Engineer: The target is a DUF6457 domain-containing protein from Actinomycetes, possibly just one domain of it: MTSDDWLARVAADLGVEPLAKTDDLLDLTREIAHSLERRFGPLTLFLLGQAVAAGGDRDVLVARLRAMLPAG

The starting binder is a nanobody, numbered sequentially along its chain: QVQLQESGGGLVQPGGSLRLSCAASGRTSSILDVSWFRQAPGKEREFVAVAFLDVGRTFYADSVQGRFTVSRDDAKNTVYLQMNSLKPEDTAVYYCAITLKGLPGLGYAYWGQGTQVTVSS

In silico complex, binder last:
């Protein structure tokens, strides 16, 4: 088992849906780090996950978070 | 509550244009954003575009960036999706959906029934 399997193993063990379109999430963390601070990337993704679990659409939520970022 | 009515779908040649409408009625003062999604047969629903009404910003999926434009007519409570340079890959049922104030980012959405867009030669 390689490190590439990590996210799949986590999803299976925690009983949650596999993570799709990870590039979109990684792009968001890079935007957050550039506009604010690196540490807010993972923390924001955790909050995003809570909103998705509550029924939010991930693509709309990602766009909303980008809209909140300071203009460069 | 809020009711949504999509319209404007149809058959168009590749390279053509269509304008979709999403008309909202009911308690529309609480609408925070209007989003467009599409679903082709046998595929998952795909995000297309969103307009955030409170901050006046719009965002697009990479696959439609530069070809599709969201606009709105507040007097008619209507949001439009102008689709230019259409490709066969854009063939799908298009849905509009909304999020309400007080639930930003929770994704509580009312959905329309959809309008068919078919792009073929």
């Amino acid at each position: 088992m390689t490190s590439d399997d990590w996210l799949a193993r986590v999803a299976a063990d925690l009983g949650v849906e596999p993570l799709a379109k990870t590039d979109d999430l990684l792009d968001l963390t890079r935007e957050i780090a550039h506009s604010l601070e690196r540490r807010f990337g993972p923390l924001t993704l955790f909050l995003l996950g809570q909103a998705v679990a509550a029924g939010g659409d991930r693509d709309v939520l990602v766009a909303r978070l980008r809209a909140m970022l300071p203009a460069g | 509550q809020v009711q949504l009515q999509e319209s404007g779908g149809g058959l168009v040649q590749p390279g053509g244009s269509l304008r979709l409408s999403c008309a909202a009625s009911g308690r529309t003062s609480s609408i925070l954003d209007v989003s467009w999604f599409r679903q082709a047969p046998g595929k998952e629903r795909e995000f297309v575009a969103v307009a955030f009404l409170d901050v006046g910003r719009t965002f697009y999926a990479d696959s439609v960036q530069g070809r599709f434009t969201v606009s709105r007519d507040d007097a008619k409570n209507t949001v439009y999706l102008q689709m230019n340079s259409l490709k066969p890959e854009d063939t799908a049922v298009y849905y509009c959906a909304i999020t309400l104030k007080g639930l930003p980012g929770l994704g509580y959405a009312y959905w329309g029934q959809g309008t068919q867009v078919t792009v073929s030669s």

All structures and outcomes here are computed, not measured in experiments.

In the first trial, is Gly107Tyr predicted to make this binder stickier to the target?

Analyst: No, about equally sticky in the prediction. The substitution puts a large aromatic ring in the binder's CDR3 loop, but neither version settles into a reliable position on the target. The starting design stays as the parent, the design that each trial builds on and is compared with.

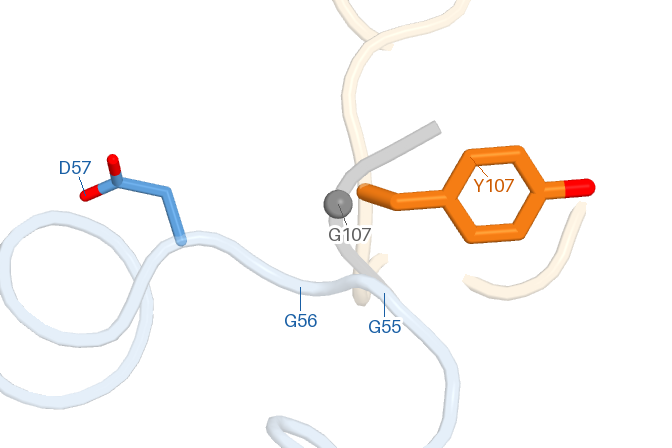
Gly107Tyr with target Gly55, Gly56 and Asp57; close-ups show the old side chain in gray, the new one in orange and target residues in blue. Each close-up shows one of several predicted models, with close polar atoms joined by dashes; only those that persist from model to model count as bonds in the text.

Engineer: Does Phe59Ile weaken or strengthen the binder's predicted grip?

Analyst: It weakens the predicted grip. This CDR2 position stays hydrophobic but trades a flat ring for a smaller, branched side chain. With the placement uncertain before and after, no particular contact explains the loss.

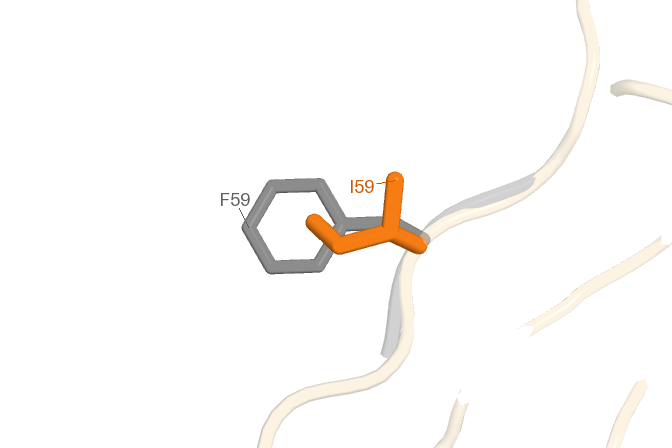
Phe59Ile, with the old binder laid onto the new pose and no target residue close enough to draw.

Engineer: How does Ser35His alter predicted recognition of the target?

Analyst: Predicted recognition is essentially unchanged. Histidine adds a polar ring to CDR1, but the binder still has no dependable docking position, so this says little about how much room the site offers. Serine stays.

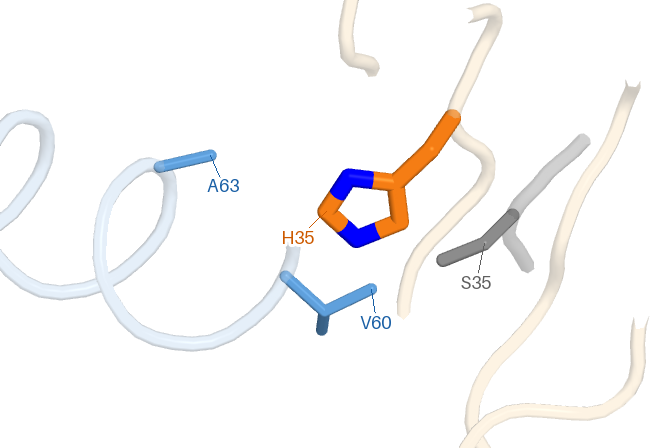
Ser35His with target Val60 and Ala63.

Engineer: Would the Asp33Asn variant be expected to bind less well than the parent?

Analyst: No, it is expected to bind about as well. Asparagine removes a negative charge from CDR1 while keeping nearly the same size. It grazes target Val60, whereas the aspartate could not be reliably placed, but the substitution is not kept.

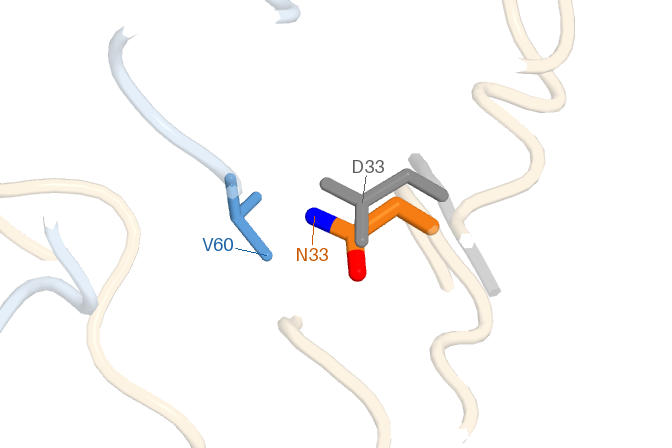
Asp33Asn with target Val60.

Engineer: Does Arg57Trp make the modelled binder stickier?

Analyst: No, it is modelled as less sticky. A flexible, positively charged side chain in CDR2 becomes a rigid aromatic one. Neither complex is well defined, so the contacts cannot say why.

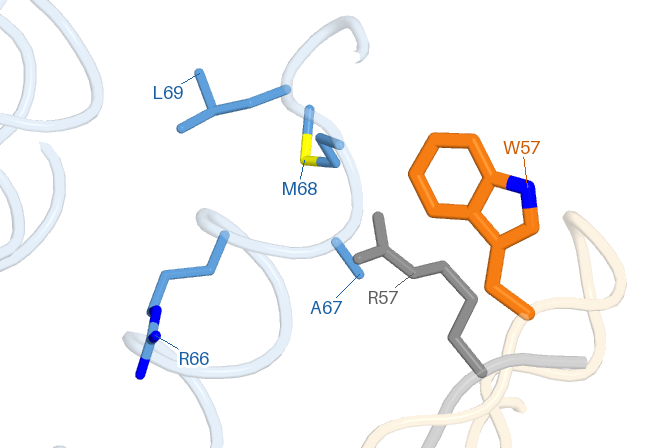
Arg57Trp with target Arg66, Ala67, Met68 and Leu69.

Engineer: Is Asp33Ser/Arg57Met expected to weaken or strengthen the grip?

Analyst: It is expected to weaken it. The pair removes a negative charge from CDR1 and a positive one from CDR2. The docking remains uncertain, and this trial alone cannot separate their effects.

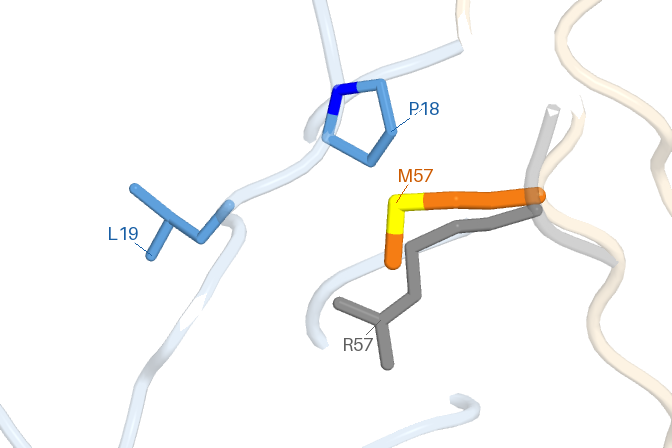
Arg57Met with target Pro18 and Leu19, the old binder laid onto the new pose.

Engineer: How does Asp33Ser alone alter predicted recognition?

Analyst: Predicted recognition improves, and this becomes the parent. The binder now takes up a definable position, although its Ser33 makes no lasting contact with the target. Since asparagine brought no gain, losing the charge seems insufficient, and serine's smaller size may matter. The result also points to Arg57Met as the harmful part of the previous pair.

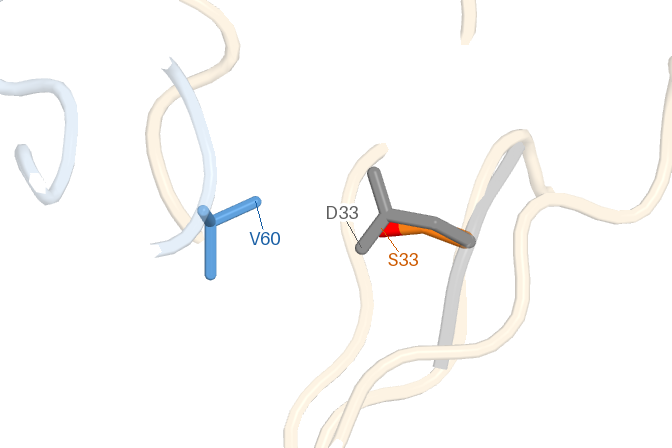
Asp33Ser with target Val60.

Engineer: Would the Tyr108Leu variant be predicted to bind less well than this parent?

Analyst: No, it is predicted to bind far better, and it becomes the parent. In CDR3, the tyrosine lies against target Asp57 and Val60, while leucine keeps only the Asp57 contact. Touching less does not explain such a gain. Possibly a compact hydrophobic side chain lets the surrounding binder surface seat more comfortably.

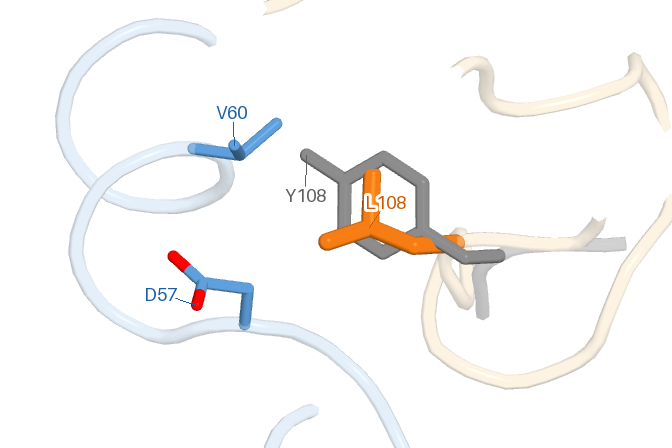
Tyr108Leu with target Asp57 and Val60.

Engineer: Is Phe59Arg computed to make the binder stickier?

Analyst: No, it is computed to be far less sticky. The binder's Phe59 rests against Ala63, Arg66 and Ala67 on a target helix, and with arginine the binder loses its defined position. Alanines offer a nonpolar surface, and a positive charge beside target Arg66 is probably unwelcome. Isoleucine also did worse here, which suggests the ring's shape matters too.

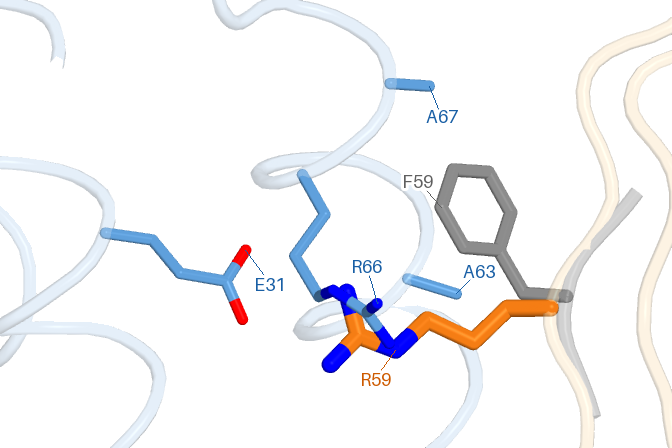
Phe59Arg with target Glu31, Ala63, Arg66 and Ala67, the variant laid onto the earlier design's pose.

Engineer: Does Pro104Ile/Gly107Arg weaken or strengthen the predicted grip?

Analyst: It strengthens the predicted grip, and both CDR3 substitutions pass into the parent. Pro104 only brushes target Ala54, whereas isoleucine sits firmly against it. Gly107 skims target Gly55 and Gly56, whereas arginine lies against Gly55 and hydrogen-bonds to the backbone of Ala54. Backbone carbonyls at the end of a helix are natural partners for arginine.

Elsewhere, binder Asp62 is no longer close to target Asp24, which may ease repulsion. Neither substitution can be given the credit alone.

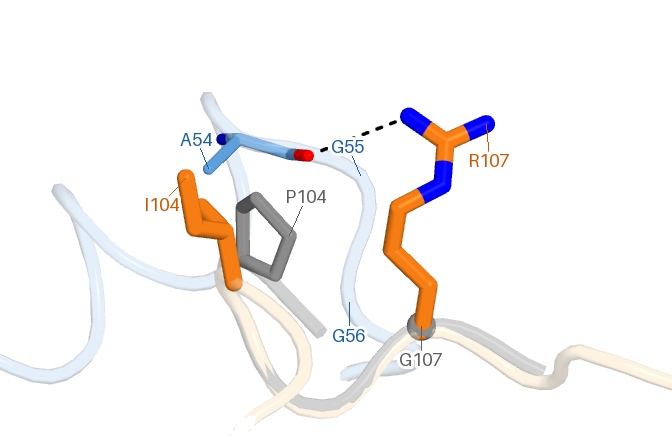
Pro104Ile/Gly107Arg with target Ala54, Gly55 and Gly56.

Engineer: How does Ser35Ile/Asp54Gln alter recognition in the prediction?

Analyst: Predicted recognition worsens greatly, and the binder no longer docks reliably. In the parent, Ser35 lightly touches target Val60, and Asp54 in CDR2 forms a salt bridge with target Arg64. Neutral glutamine cannot keep that charge pairing, and isoleucine may crowd Val60. Either or both could be responsible.

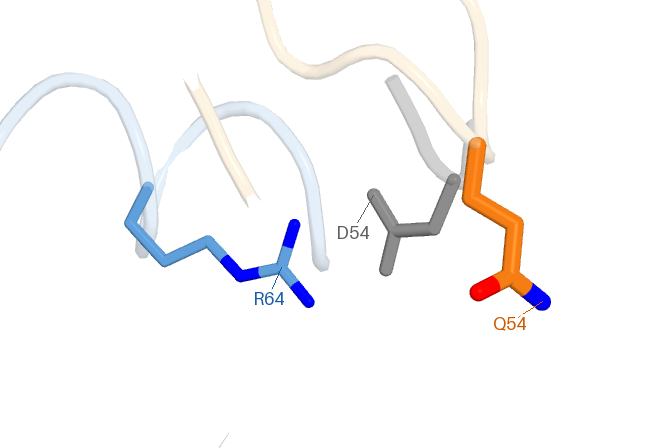
Asp54Gln with target Arg64, the variant laid onto the earlier design's pose.

Engineer: Would the Phe52Tyr/Arg107Ser variant be expected to bind less well than the parent?

Analyst: Yes, it is expected to bind far less well, with no trustworthy placement. The binder's Phe52 in CDR2 covers target Val60, Ala63, Arg64 and Ala67, a largely nonpolar patch where a tyrosine hydroxyl might lack a partner. Serine is probably too short to reproduce Arg107's hold on target Ala54 and Gly55. Their shares of the loss cannot be separated.

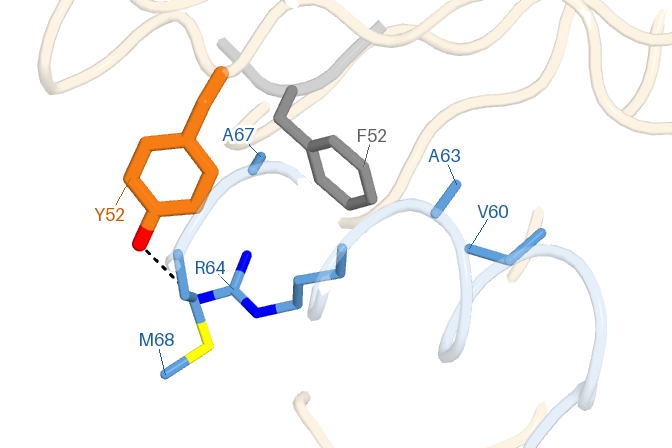
Phe52Tyr with target Val60, Ala63, Arg64, Ala67 and Met68.

Engineer: Is Val50Phe predicted to make the binder stickier?

Analyst: No, it is predicted to be far less sticky. The binder's Val50 in CDR2 just reaches target Val60 and Ala63, and with phenylalanine the docking becomes uncertain. A light contact need not mean spare room: the ring probably holds the target helix away from the neighbouring binder residues.

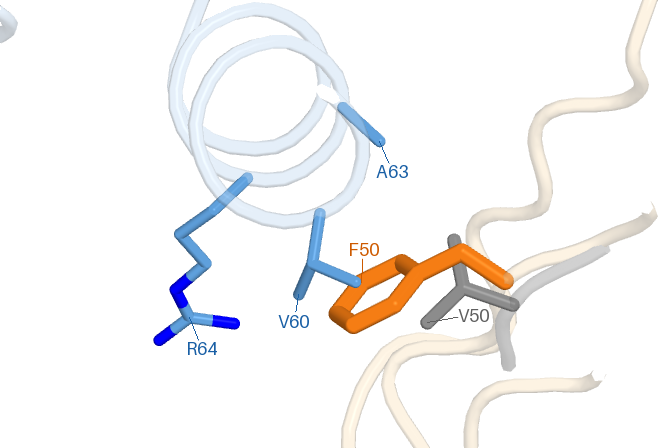
Val50Phe with target Val60, Ala63 and Arg64, the variant laid onto the earlier design's pose.

Engineer: Does Phe59Trp/Leu108Arg weaken or strengthen the modelled grip?

Analyst: It weakens the modelled grip greatly. Tryptophan meets the same target residues as phenylalanine, Ala63, Arg66 and Ala67, but Arg108 loses leucine's contact with target Asp57 despite its opposite charge.

The binder's Arg107 gains a contact with target Ala51. However, its Phe52 and Arg57 both leave target Ala67, and Arg57 loses its hydrogen bond to the backbone of target Arg66. This suggests a shifted interface, which either substitution could cause.

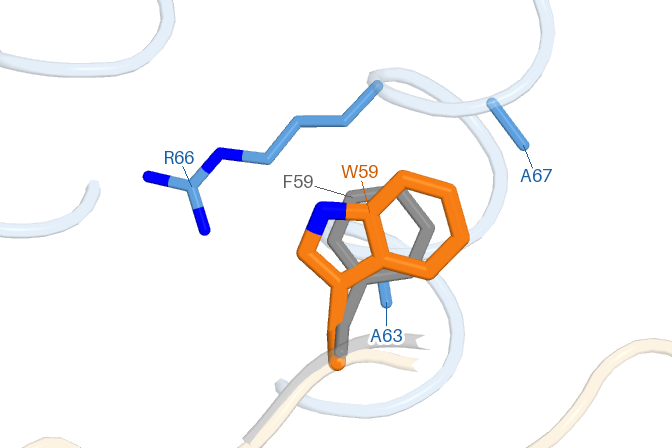
Phe59Trp with target Ala63, Arg66 and Ala67.

Engineer: How does Ser35Phe alter computed recognition?

Analyst: Computed recognition worsens greatly. Serine's light touch on target Val60 gives way to a binder with no settled position, probably because the ring does not fit. That agrees with the loss in the pair containing Ser35Ile. Histidine made little difference here, but its parent had no defined fit to disturb.

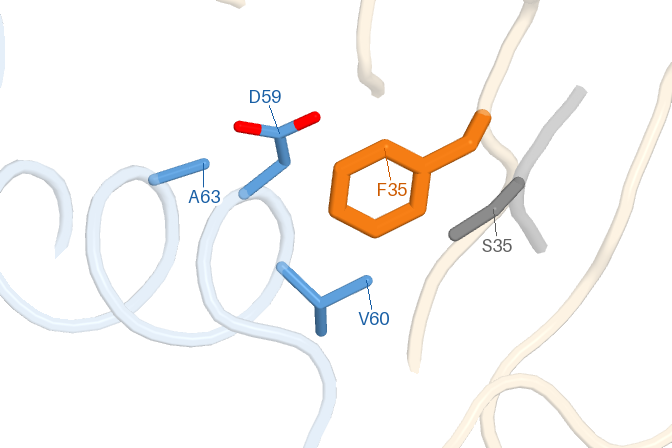
Ser35Phe with target Asp59, Val60 and Ala63.

Engineer: Would the Gly105Tyr/Leu106His variant be predicted to bind less well than the parent?

Analyst: Yes, it is predicted to bind less well. In CDR3, Gly105 skims target Ala51, Ala54, Gly56 and Leu61, while tyrosine presses against just the alanines. Histidine keeps Leu106's contacts with target Leu61 and Arg64 but is more polar. The binder's framework residue Phe37 also loses contact with target Val60. Added bulk, added polarity or both may disturb the fit.

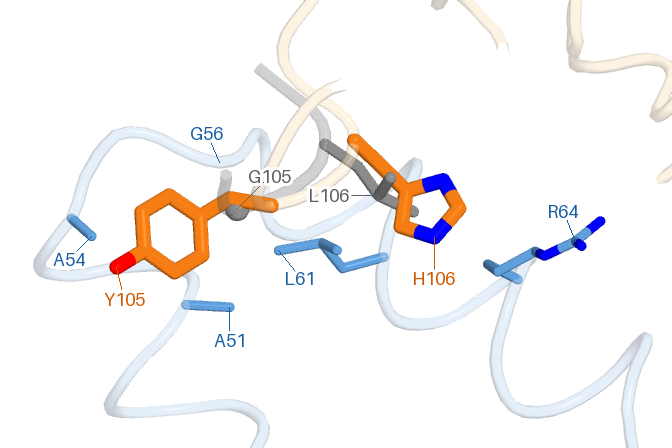
Gly105Tyr/Leu106His with target Ala51, Ala54, Gly56, Leu61 and Arg64.

Engineer: Is Leu108Lys expected to make the binder stickier?

Analyst: No, it is expected to be less sticky. Leucine rests against target Asp57, but lysine, like arginine earlier, finds no stable partner. The binder's Leu32 leaves target Arg64, its Arg107 loses both the Ala54 hydrogen bond and the Gly55 contact, and its Asp62 is again near target Asp24. Position 108 seems to need a snug nonpolar fit more than a complementary charge.

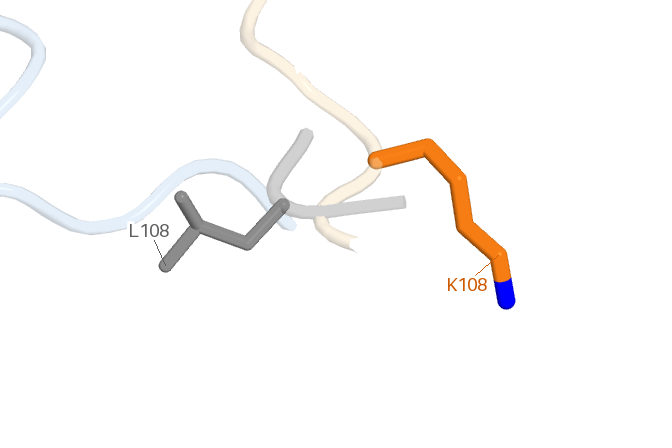
Leu108Lys, with the old binder laid onto the new pose and no target residue close enough to draw.

Engineer: Does Gly105Pro/Leu108Lys weaken or strengthen the predicted grip?

Analyst: It weakens the predicted grip greatly. Proline loses glycine's light contacts around target Ala54, and lysine again misses target Asp57. Binder Leu32 and Arg107 leave target Arg64 and Gly55 respectively, and binder Asp62 approaches target Asp24.

The loss exceeds that from Leu108Lys alone, so proline appears to add harm. Together with the pair containing Gly105Tyr, this suggests the loop benefits from glycine's small size or flexibility.

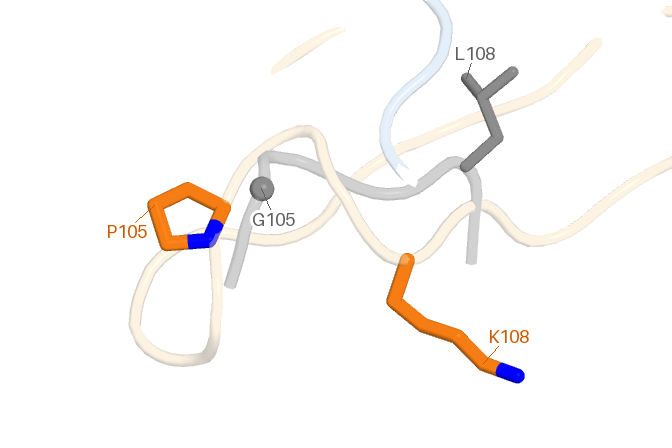
Gly105Pro/Leu108Lys, with the old binder laid onto the new pose and no target residue close enough to draw.

Engineer: Which design is best overall?

Analyst: The one carrying Asp33Ser/Pro104Ile/Gly107Arg/Tyr108Leu. It is predicted to bind far better than the starting design, with moderate confidence in the modelled interface.

Its sequence is: QVQLQESGGGLVQPGGSLRLSCAASGRTSSILSVSWFRQAPGKEREFVAVAFLDVGRTFYADSVQGRFTVSRDDAKNTVYLQMNSLKPEDTAVYYCAITLKGLIGLRLAYWGQGTQVTVSS

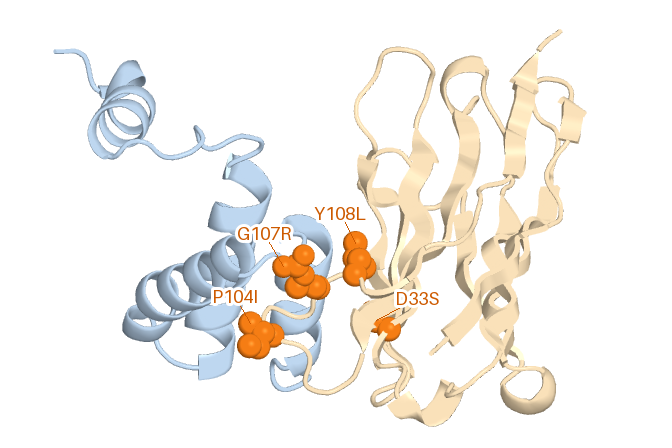
The whole final complex, with the target in pale blue, the binder in pale orange and the side chains that differ from the start as orange spheres.

Engineer: What does this target want from a binder?

Analyst: The predictions favor aromatic and hydrophobic cover for the target helix from Asp59 to Ala67. The binder's Phe52 and Phe59 lie along it, and its framework residues Phe37 and Phe47, never varied here, meet target Val60. Binder Leu32 and Leu106 rest against target Arg64, with Leu106 also reaching Leu61. Polar contacts add to this: an acid at binder position 54 pairs with target Arg64, and arginine at binder position 57 bonds to the backbone of target Arg66.

Around the target's Ala54 to Asp57 stretch, the predictions favor a CDR3 with a compact hydrophobic leucine at 108 and a glycine at 105. They also favor isoleucine at 104 with a backbone-bonding arginine at 107, though these are supported only as a pair.

Elsewhere in the binder, they favor a small serine at 33 and disfavor added bulk at 35 and 50, replacing Phe59 or Arg57, and positive charge at 108, even with a target aspartate nearby.